The target is hydrogenase maturation factor HypA from Alteribacter, and the binder is a nanobody.

Target sequence: MHEWGLMQEIIRIVSEEAALSGIVEVTEIEIIAGEWCNVLPDALALAFDCIREEIRSGVITKSTVLVLRIEPALAKCRQCGHTFTPDYRLALCPSCGLAVAALISGETFRVNSFEGRDFNEN

Starting nanobody, with residues numbered sequentially along the chain: QVQLQESGGGLVQAGGSLRLSCAASGGTSRLLAMGWFRQAPGKEREFVAASVRNSGRLYYADSVRGRFTISRDNAKNTVYLEMNSLKPEDTAVYYCAASEKFTNRVRDPSRWEFWGQGTQVTVSS

Predicted starting complex, target first:
Amino acid sequence: MHEWGLMQEIIRIVSEEAALSGIVEVTEIEIIAGEWCNVLPDALALAFDCIREEIRSGVITKSTVLVLRIEPALAKCRQCGHTFTPDYRLALCPSCGLAVAALISGETFRVNSFEGRDFNEN
Amino acid sequence: QVQLQESGGGLVQAGGSLRLSCAASGGTSRLLAMGWFRQAPGKEREFVAASVRNSGRLYYADSVRGRFTISRDNAKNTVYLEMNSLKPEDTAVYYCAASEKFTNRVRDPSRWEFWGQGTQVTVSS
């Protein structure tokens, strides 16, 4: 599953970076996901929950939380500059009617931050 | 409760040097990150430098890299800032900050849990 593989890679990358920083427990992972980034938020969150329950060792624990922030999709008309929420198709600018808009947000997918500590909670 | 006490601020001529100290007390066994921020009048608090326990990595703002050196004595729970080649633009209240957590967003003041009262550094031309 696409979201499962993405979450495994996120956890691998965060775990490697945490180790380089002397971190033994990651407390939070913050991901920014745009509405148009081809990632299903609920599937990504489910993948995190499942992988977290399977982990026997490493820096991810049952106390590690995922913070998933959704970036709304926005488009801007190249002709008149009007900003609007696009649909699936070629979006018509609601102000001028032209189909020349460019997407200006909504395609982000990244690990924004993580937090951790160099000791475990009991 | 963790408390931070800065010292070493003062008035110095441009090109001069100062050494700031920040001693942490009260439940300090879990402090992971310690660092410095500064705030000039009318500006937002900005990151200066940070040190993370058990890591060889030090963090500096671009504006101070090469002039300031952060160091930390984990046994004393004290962080230092050696400030050399001081400029009038370095004039600010310098705040010590600490956290029990590491973040890769060290420059964000909202990611730091504990703060000192600040010490004034004034660099005259």
């Amino acid at each position: 599953m696409h979201e499962w593989g993405l979450m495994q890679e996120i956890i691998r990358i965060v775990s490697e970076e945490a180790a380089l920083s002397g971190i033994v427990e990651v407390t939070e992972i913050e991901i920014i996901a745009g509405e148009w980034c081809n990632v299903l938020p609920d599937a990504l969150a489910l993948a995190f929950d499942c992988i977290r329950e399977e982990i026997r060792s490493g820096v991810i624990t049952k106390s590690t939380v995922l913070v998933l922030r959704i970036e709304p999709a926005l488009a801007k008309c190249r002709q008149c500059g009007h900003t609007f929420t696009p649909d699936y198709r070629l979006a018509l600018c609601p102000s001028c009617g032209l189909a020349v808009a460019a997407l200006i947000s909504g395609e982000t997918f990244r690990v924004n931050s993580f937090e951790g500590r160099d000791f475990n909670e009991n | 409760q963790v408390q931070l006490q800065e010292s070493g601020g003062g008035l110095v001529q441009a090109g001069g040097s100062l050494r700031l100290s920040c001693a942490a007390s009260g439940g300090t066994s879990r402090l992971l990150a310690m660092g410095w921020f500064r705030q000039a009048p009318g500006k937002e608090r900005e990151f200066v430098a940070a040190s993370v326990r058990n890591s060889g990595r030090l963090y500096y703002a671009d504006s101070v890299r090469g002039r300031f050196t952060i160091s930390r004595d984990n046994a004393k729970n004290t962080v230092y800032l050696e400030m050399n080649s001081l400029k009038p633009e370095d004039t600010a209240v310098y705040y010590c900050a600490a956290s029990e957590k590491f973040t890769n967003r060290v420059r964000d003041p909202s990611r730091w849990e504990f703060w000192g009262q600040g010490t004034q550094v004034t660099v005259s031309s």

Nothing here was measured in a lab: the structures are computed, and each effect is called from a structure prediction model's own score for the interface.

What happens when two neighbors in CDR1 change together, R30P + L31I? The pair is predicted to improve binding, so both changes carry forward into the new parent. The contacts don't explain why. In the starting design, R30 lies against the target's F119 and forms a salt bridge with its E121; P30 has no lasting contact, and residue 31 has none before or after. Farther away, in CDR3, K101 and R111 lose salt bridges to the target's E115, and T103 loses a hydrogen bond to the backbone of F114. On paper this is a poorer set of contacts, yet the prediction favors it.

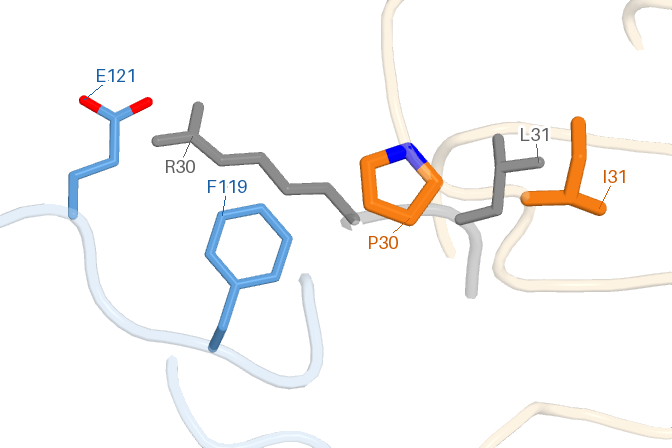
R30P and L31I in CDR1, with the old side chains in gray, the new ones in orange and the target's F119 and E121 in blue. The close-ups each come from a single predicted structure, whose polar contacts are dashed; the discussion ignores those that don't recur across predictions.

Can the binder give up positive charge in CDR2 and CDR3, through R57L + K101E + R105M + R111E? Modelled binding becomes far worse, and the parent stays as it was. In the parent, R57 pairs with the target's E17 and R111 with its E30, while R111 also hydrogen-bonds to S113. K101 lightly touches E115 and G116, and R105 rests on N112 and S113. With the changes, the model can't place the binder with confidence. A likely reason is charge: R57L removes E17's partner, and two new glutamates arrive near target residues that are already acidic.

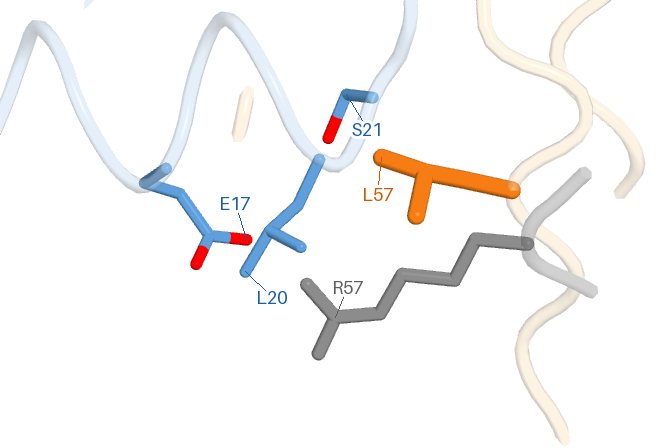
R57L in CDR2, drawn on the parent's pose near the target's E17, L20 and S21.

What if CDR1 is reshaped while lysines are added in the other two loops, with L32A + A33L + N54K + T103K? The modelled interface improves, and all four changes join the parent. In CDR3, T103 only grazes the target, whereas K103 lies along E115 and forms a salt bridge with it, a sensible match of opposite charges. In CDR2, N54's hydrogen bond to D118 gives way to K54 resting on G22 and D118. A32 keeps only a faint touch on D118, where L32 had a fuller one, and residue 33 touches nothing either way. R111 loses its salt bridge to E30 but gains a hydrogen bond to the backbone of F114. The trial can't say which change matters most.

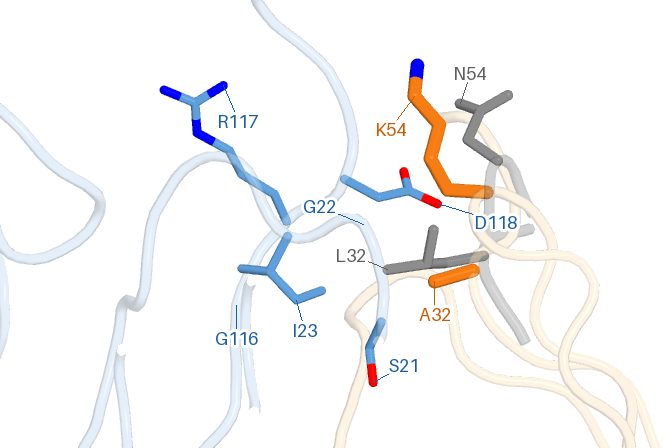
N54K and L32A beside the target's S21, G22, I23, G116, R117 and D118.

Does the interface tolerate S55T in CDR2 with F102H + K103M + R105G in CDR3? It is predicted to be far worse, and the parent is kept. There, S55 sits on S21, and F102 covers S21, I23 and F114 while its backbone pairs with that of G116. K103 holds E115, and R105 lies on N112 and S113. The variant has no pose the model trusts. Methionine has no charge to offer E115, and histidine is more polar than the phenylalanine it replaces, so either could contribute.

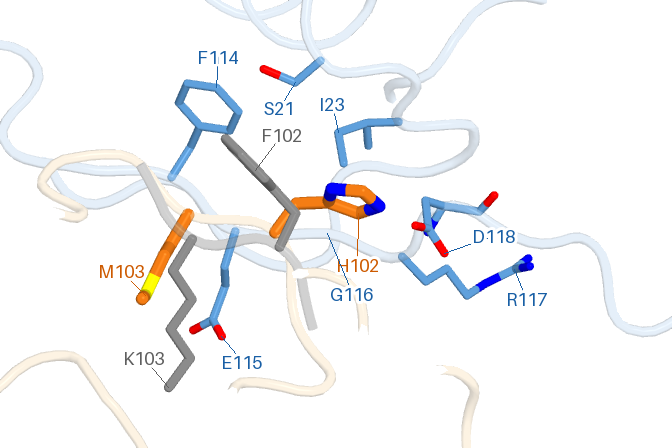
F102H and K103M drawn on the parent's pose, near the target's S21, I23, F114, E115, G116, R117 and D118.

How about S29R in CDR1, R53H in CDR2 and F102L + N104S in CDR3? Binding is predicted to be impaired severely, so the parent stands. This time the binder is still placed, and the damage is visible. R53 has a salt bridge with D118, while H53 has no lasting contact, perhaps because histidine is less dependably charged. R29 loses S29's contact with F119. L102 keeps the backbone bond to G116 but moves off S21 and F114 toward G22 and D118. S104 keeps N104's hydrogen bonds to F114 but leaves S113. P30, K54 and S55 also lose contacts, and a new salt bridge from K101 to E115 doesn't make up for it.

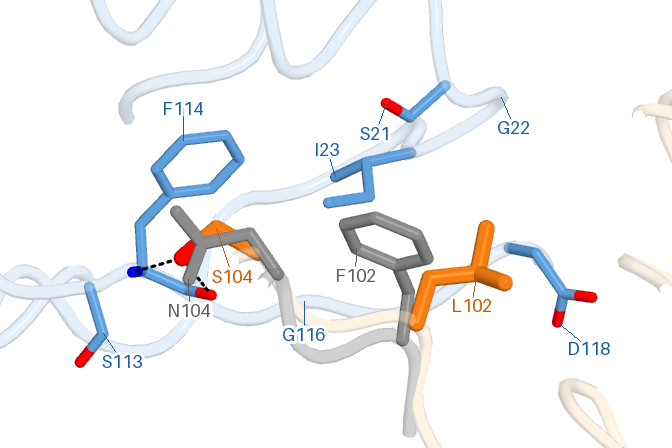
F102L and N104S in CDR3, with the target's S21, G22, I23, S113, F114, G116 and D118.

Could S29I in CDR1 and N104I + R105Y + R111Q in CDR3 serve instead? The modelled interface deteriorates sharply, and none of the four is kept. In the parent, N104 rests on S113 and F114, and both its side chain and its backbone hydrogen-bond to the backbone of F114. R111 hydrogen-bonds to S113 and to that same backbone. With the changes, the prediction loses its grip on where the binder sits. Isoleucine's side chain can't form hydrogen bonds, which may be part of the problem at 104.

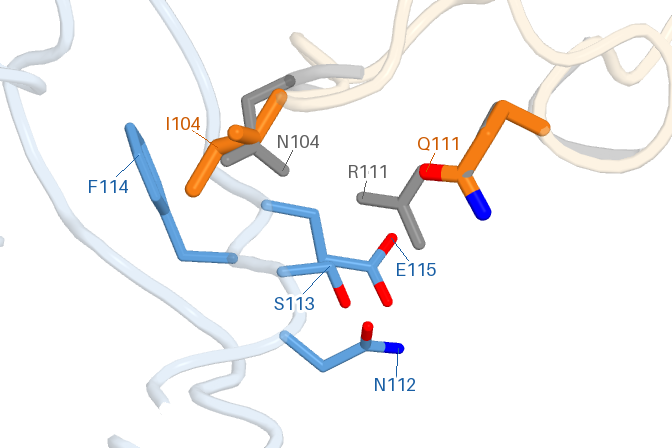
N104I and R111Q drawn on the parent's pose, near the target's N112, S113, F114 and E115.

Is a smaller step, S55T + R105Q, easier to absorb? It is still predicted to impair binding, though less drastically, and the parent remains. T55 stays on S21 just as S55 does. Q105 trades R105's packing against N112 and S113 for a hydrogen bond to the backbone of N112. K54 gains a hydrogen bond to the backbone of D118, and K101 gains a salt bridge to E115, but F102 loses its contact with F114. That loss of hydrophobic contact may outweigh the polar gains.

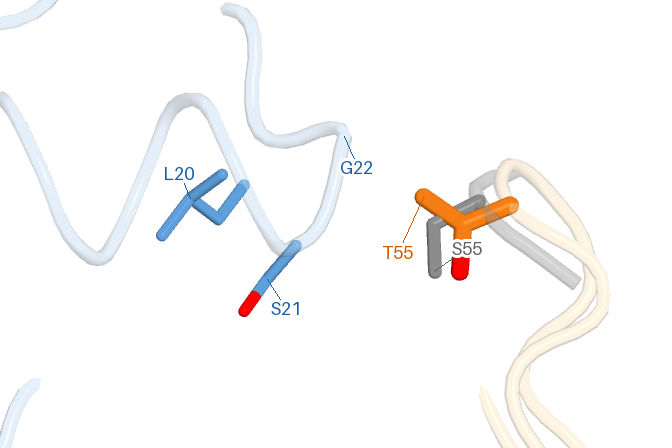
S55T in CDR2, beside the target's L20, S21 and G22.

What do R53T + S55G in CDR2 and N104Y + R111S in CDR3 do? Predicted binding falls a long way, and the parent is unchanged. The contacts at stake are R53's salt bridge to D118, S55's packing on S21, and the hydrogen bonds of N104 and R111 around S113 and F114. No dependable arrangement replaces them. Threonine is uncharged and can't restore the salt bridge, while tyrosine is much bulkier than asparagine and may not fit where N104 sits.

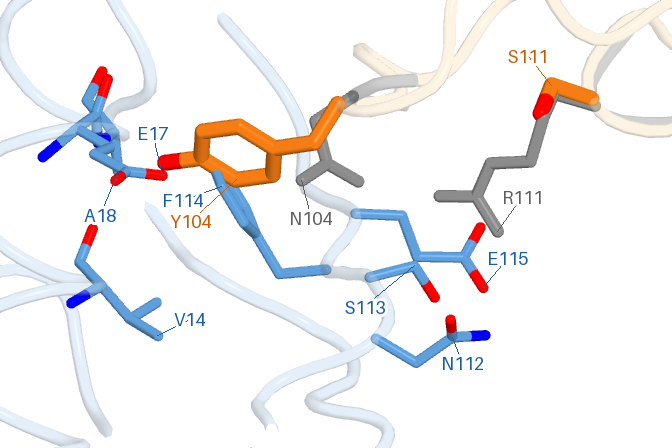
N104Y and R111S drawn on the parent's pose, near the target's V14, E17, A18, N112, S113, F114 and E115.

Would P30R in CDR1, R53N + K54Y in CDR2 and F102Y in CDR3 help? The model expects much weaker binding, and the parent holds. P30, which in this parent rests on F119, goes back to arginine. R53 and K54 both meet D118, and their replacements are uncharged, so the most likely cost is the positive charge facing that acid. F102Y keeps the aromatic ring but adds a polar hydroxyl. The binder's position is no longer predicted with confidence, so the four effects can't be separated.

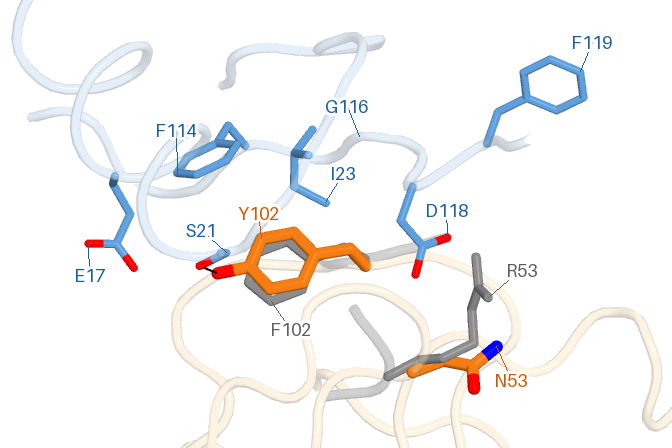
F102Y and R53N, with the target's E17, S21, I23, F114, G116, D118 and F119.

Can extra bulk replace charge, using A32T in CDR1, V52I + R53Y in CDR2 and R105K in CDR3? The modelled interface is far worse, and the parent stays. Several contacts actually grow: I52 settles on S21 and D118, Y53 covers D118 and F119, and the backbones of K54 and S55 hydrogen-bond to D118. However, R53's salt bridge is gone, S29 leaves F119, K54 leaves G22, S55 leaves S21, and K105 only skims N112. Tyrosine can touch D118 but can't neutralize its charge, which may be why the added contact doesn't pay.

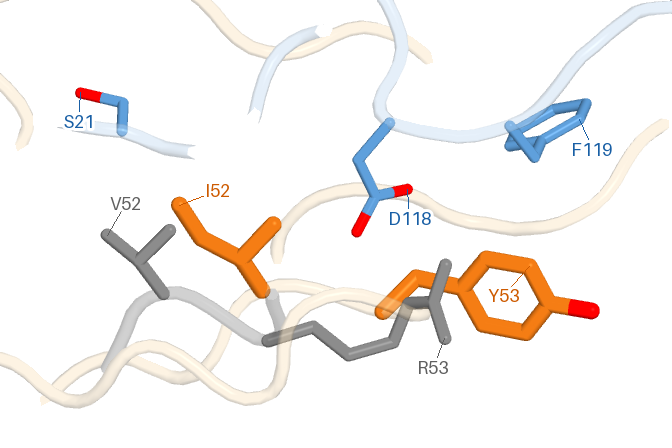
R53Y and V52I in CDR2, beside the target's S21, D118 and F119.

Does a greasier CDR1 matter, tested as S29L with R107Y in CDR3? Predicted binding is about the same, so the parent keeps S29 and R107. L29 rests on F119 as S29 does, and residue 107 has no lasting contact in either form. K54 gains a hydrogen bond to the backbone of D118, with no clear benefit.

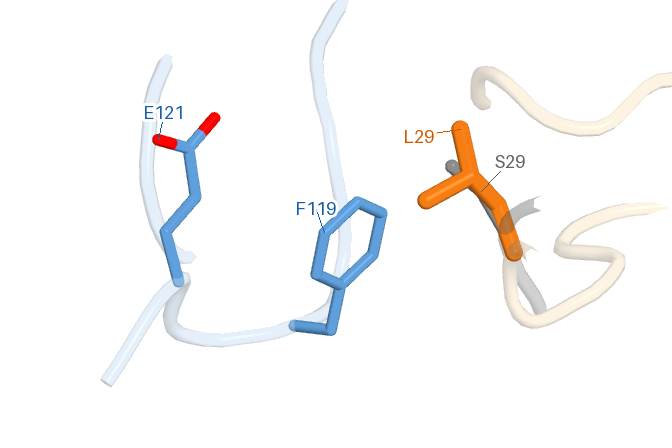
S29L in CDR1, near the target's F119 and E121.

What if S29L comes instead with G56P in CDR2 and P109E + E113D in CDR3? This set is predicted to improve binding, and all four changes enter the parent. L29 again lies on F119, while residues 56, 109 and 113 have no lasting contact before or after. Nearby, S55 gains a hydrogen bond to the backbone of L20, and K101 now rests on G116. Since S29L with R107Y made no real difference, S29L can't simply be given the credit, and the contacts don't show which partner matters.

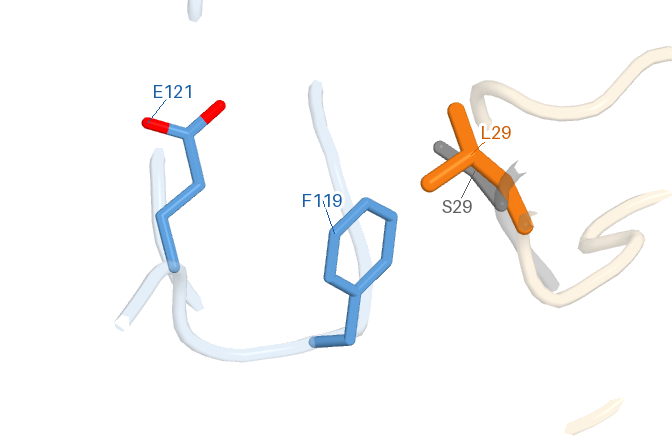
S29L in this second combination, near the target's F119 and E121.

Can L29W, R57H, F102T and R111S be accepted together, across all three loops? Modelled binding drops steeply, and the parent survives. L29 rests on F119, R57 pairs with E17, F102 covers S21, I23 and F114, and R111 hydrogen-bonds to S113 and the backbone of F114. The new set leaves the binder without a reliable placement. Threonine is smaller and more polar than phenylalanine, a poor substitute on a hydrophobic patch, though the other changes may do harm too.

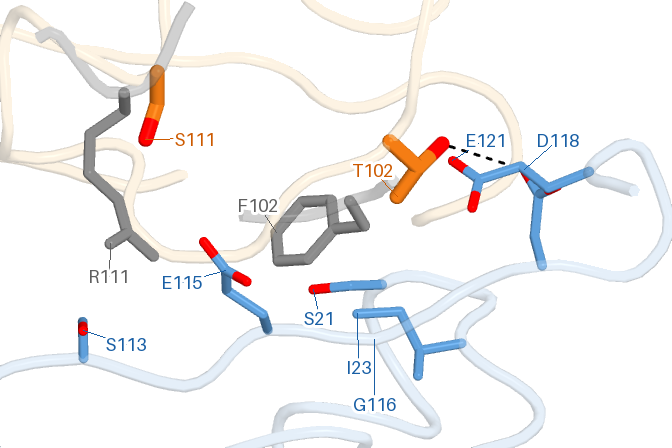
F102T and R111S in CDR3, with the target's S21, I23, S113, E115, G116, D118 and E121.

Can new polar contacts pay for lost bulk, as in L29R + P30A in CDR1 and F102A + R105Q in CDR3? Binding is predicted to be impaired, though not as badly as in the steepest failures, and the parent stays. R29 keeps F119 and adds a salt bridge to E121, Q105 adds a hydrogen bond to the backbone of N112, and K101 gains a salt bridge to E115 and a hydrogen bond to T27. On the other side, A30 leaves F119, S55 loses its bond to L20, and A102 keeps I23 and the backbone bond to G116 but leaves S21 and F114. Alanine is probably too small to do phenylalanine's job.

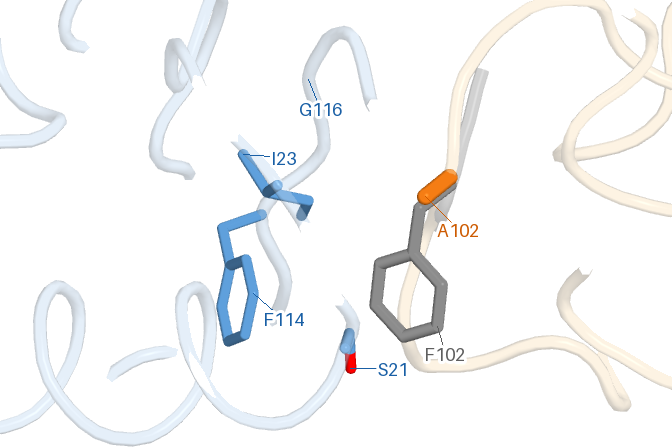
F102A in CDR3, beside the target's S21, I23, F114 and G116.

Finally, what of K54H + R57Y in CDR2 with R105K + R111I in CDR3? The modelled interface deteriorates badly, and the parent is again retained. H54 merely brushes G22 and D118, Y57 loses the salt bridge to E17, and I111 loses both of R111's hydrogen bonds. K105 does well by comparison, resting on N112 and S113 and hydrogen-bonding to N112, and N104 gains a hydrogen bond to E17. The likely cost is polar: tyrosine has no charge for E17, and isoleucine's side chain can't hydrogen-bond.

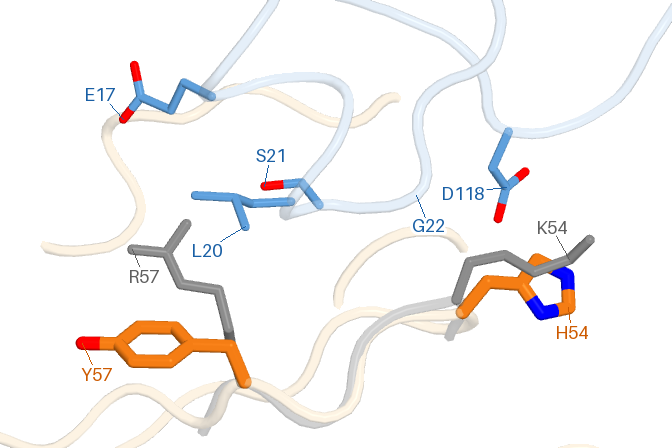
K54H and R57Y in CDR2, near the target's E17, L20, S21, G22 and D118.

The best design overall is therefore the parent formed with S29L + G56P + P109E + E113D, which also carries R30P + L31I and L32A + A33L + N54K + T103K. It is predicted to bind far better than the starting nanobody.

Final nanobody: QVQLQESGGGLVQAGGSLRLSCAASGGTLPIALMGWFRQAPGKEREFVAASVRKSPRLYYADSVRGRFTISRDNAKNTVYLEMNSLKPEDTAVYYCAASEKFKNRVRDESRWDFWGQGTQVTVSS

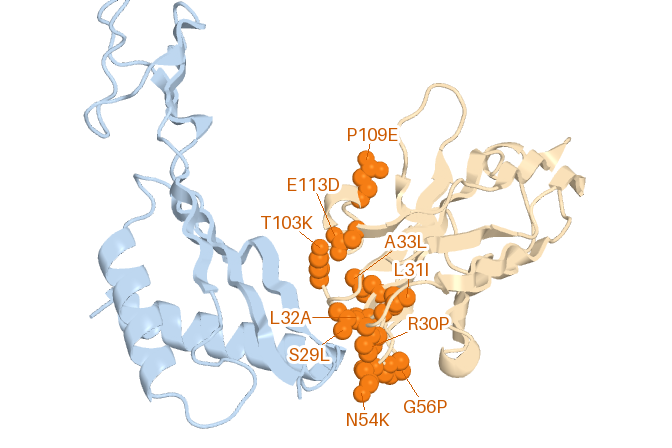
The whole final complex, with the target in pale blue, the binder in pale orange and the side chains that differ from the start as orange spheres.

So what does this target want from a binder, as far as the predictions go? They favor positive charge facing its acidic residues: R57 toward E17, R53 and K54 toward D118, and K103 toward E115. Every replacement tried at these positions in the improved parents came in a losing set, as did R57L earlier. Not every acid is worth chasing, though: losing the salt bridge to E121 accompanied a gain, and regaining it accompanied a loss.

At 102, the predictions favor phenylalanine over S21, I23 and F114. Histidine, leucine, tyrosine, threonine and alanine all appeared in losing sets, though never alone. N104 and R111 seem best kept as hydrogen-bonding side chains of their present size and shape, near S113 and the backbone of F114. R105 is also best left alone, though its role is less clear, since glutamine and lysine can keep some contact there. S55 suits its small space by S21, and threonine's effect there is unresolved.

In CDR1, leucine at 29 and proline at 30 make a modest hydrophobic contact with F119. Leucine at 29 is compatible with a strong prediction but isn't shown to cause one.

What to avoid is acidic side chains near E30 and E115, uncharged ones in place of the key arginines and lysines, and small or more polar ones at 102. Most changes were tried in groups, so these are preferences to test one at a time, and new contacts alone don't guarantee a better prediction.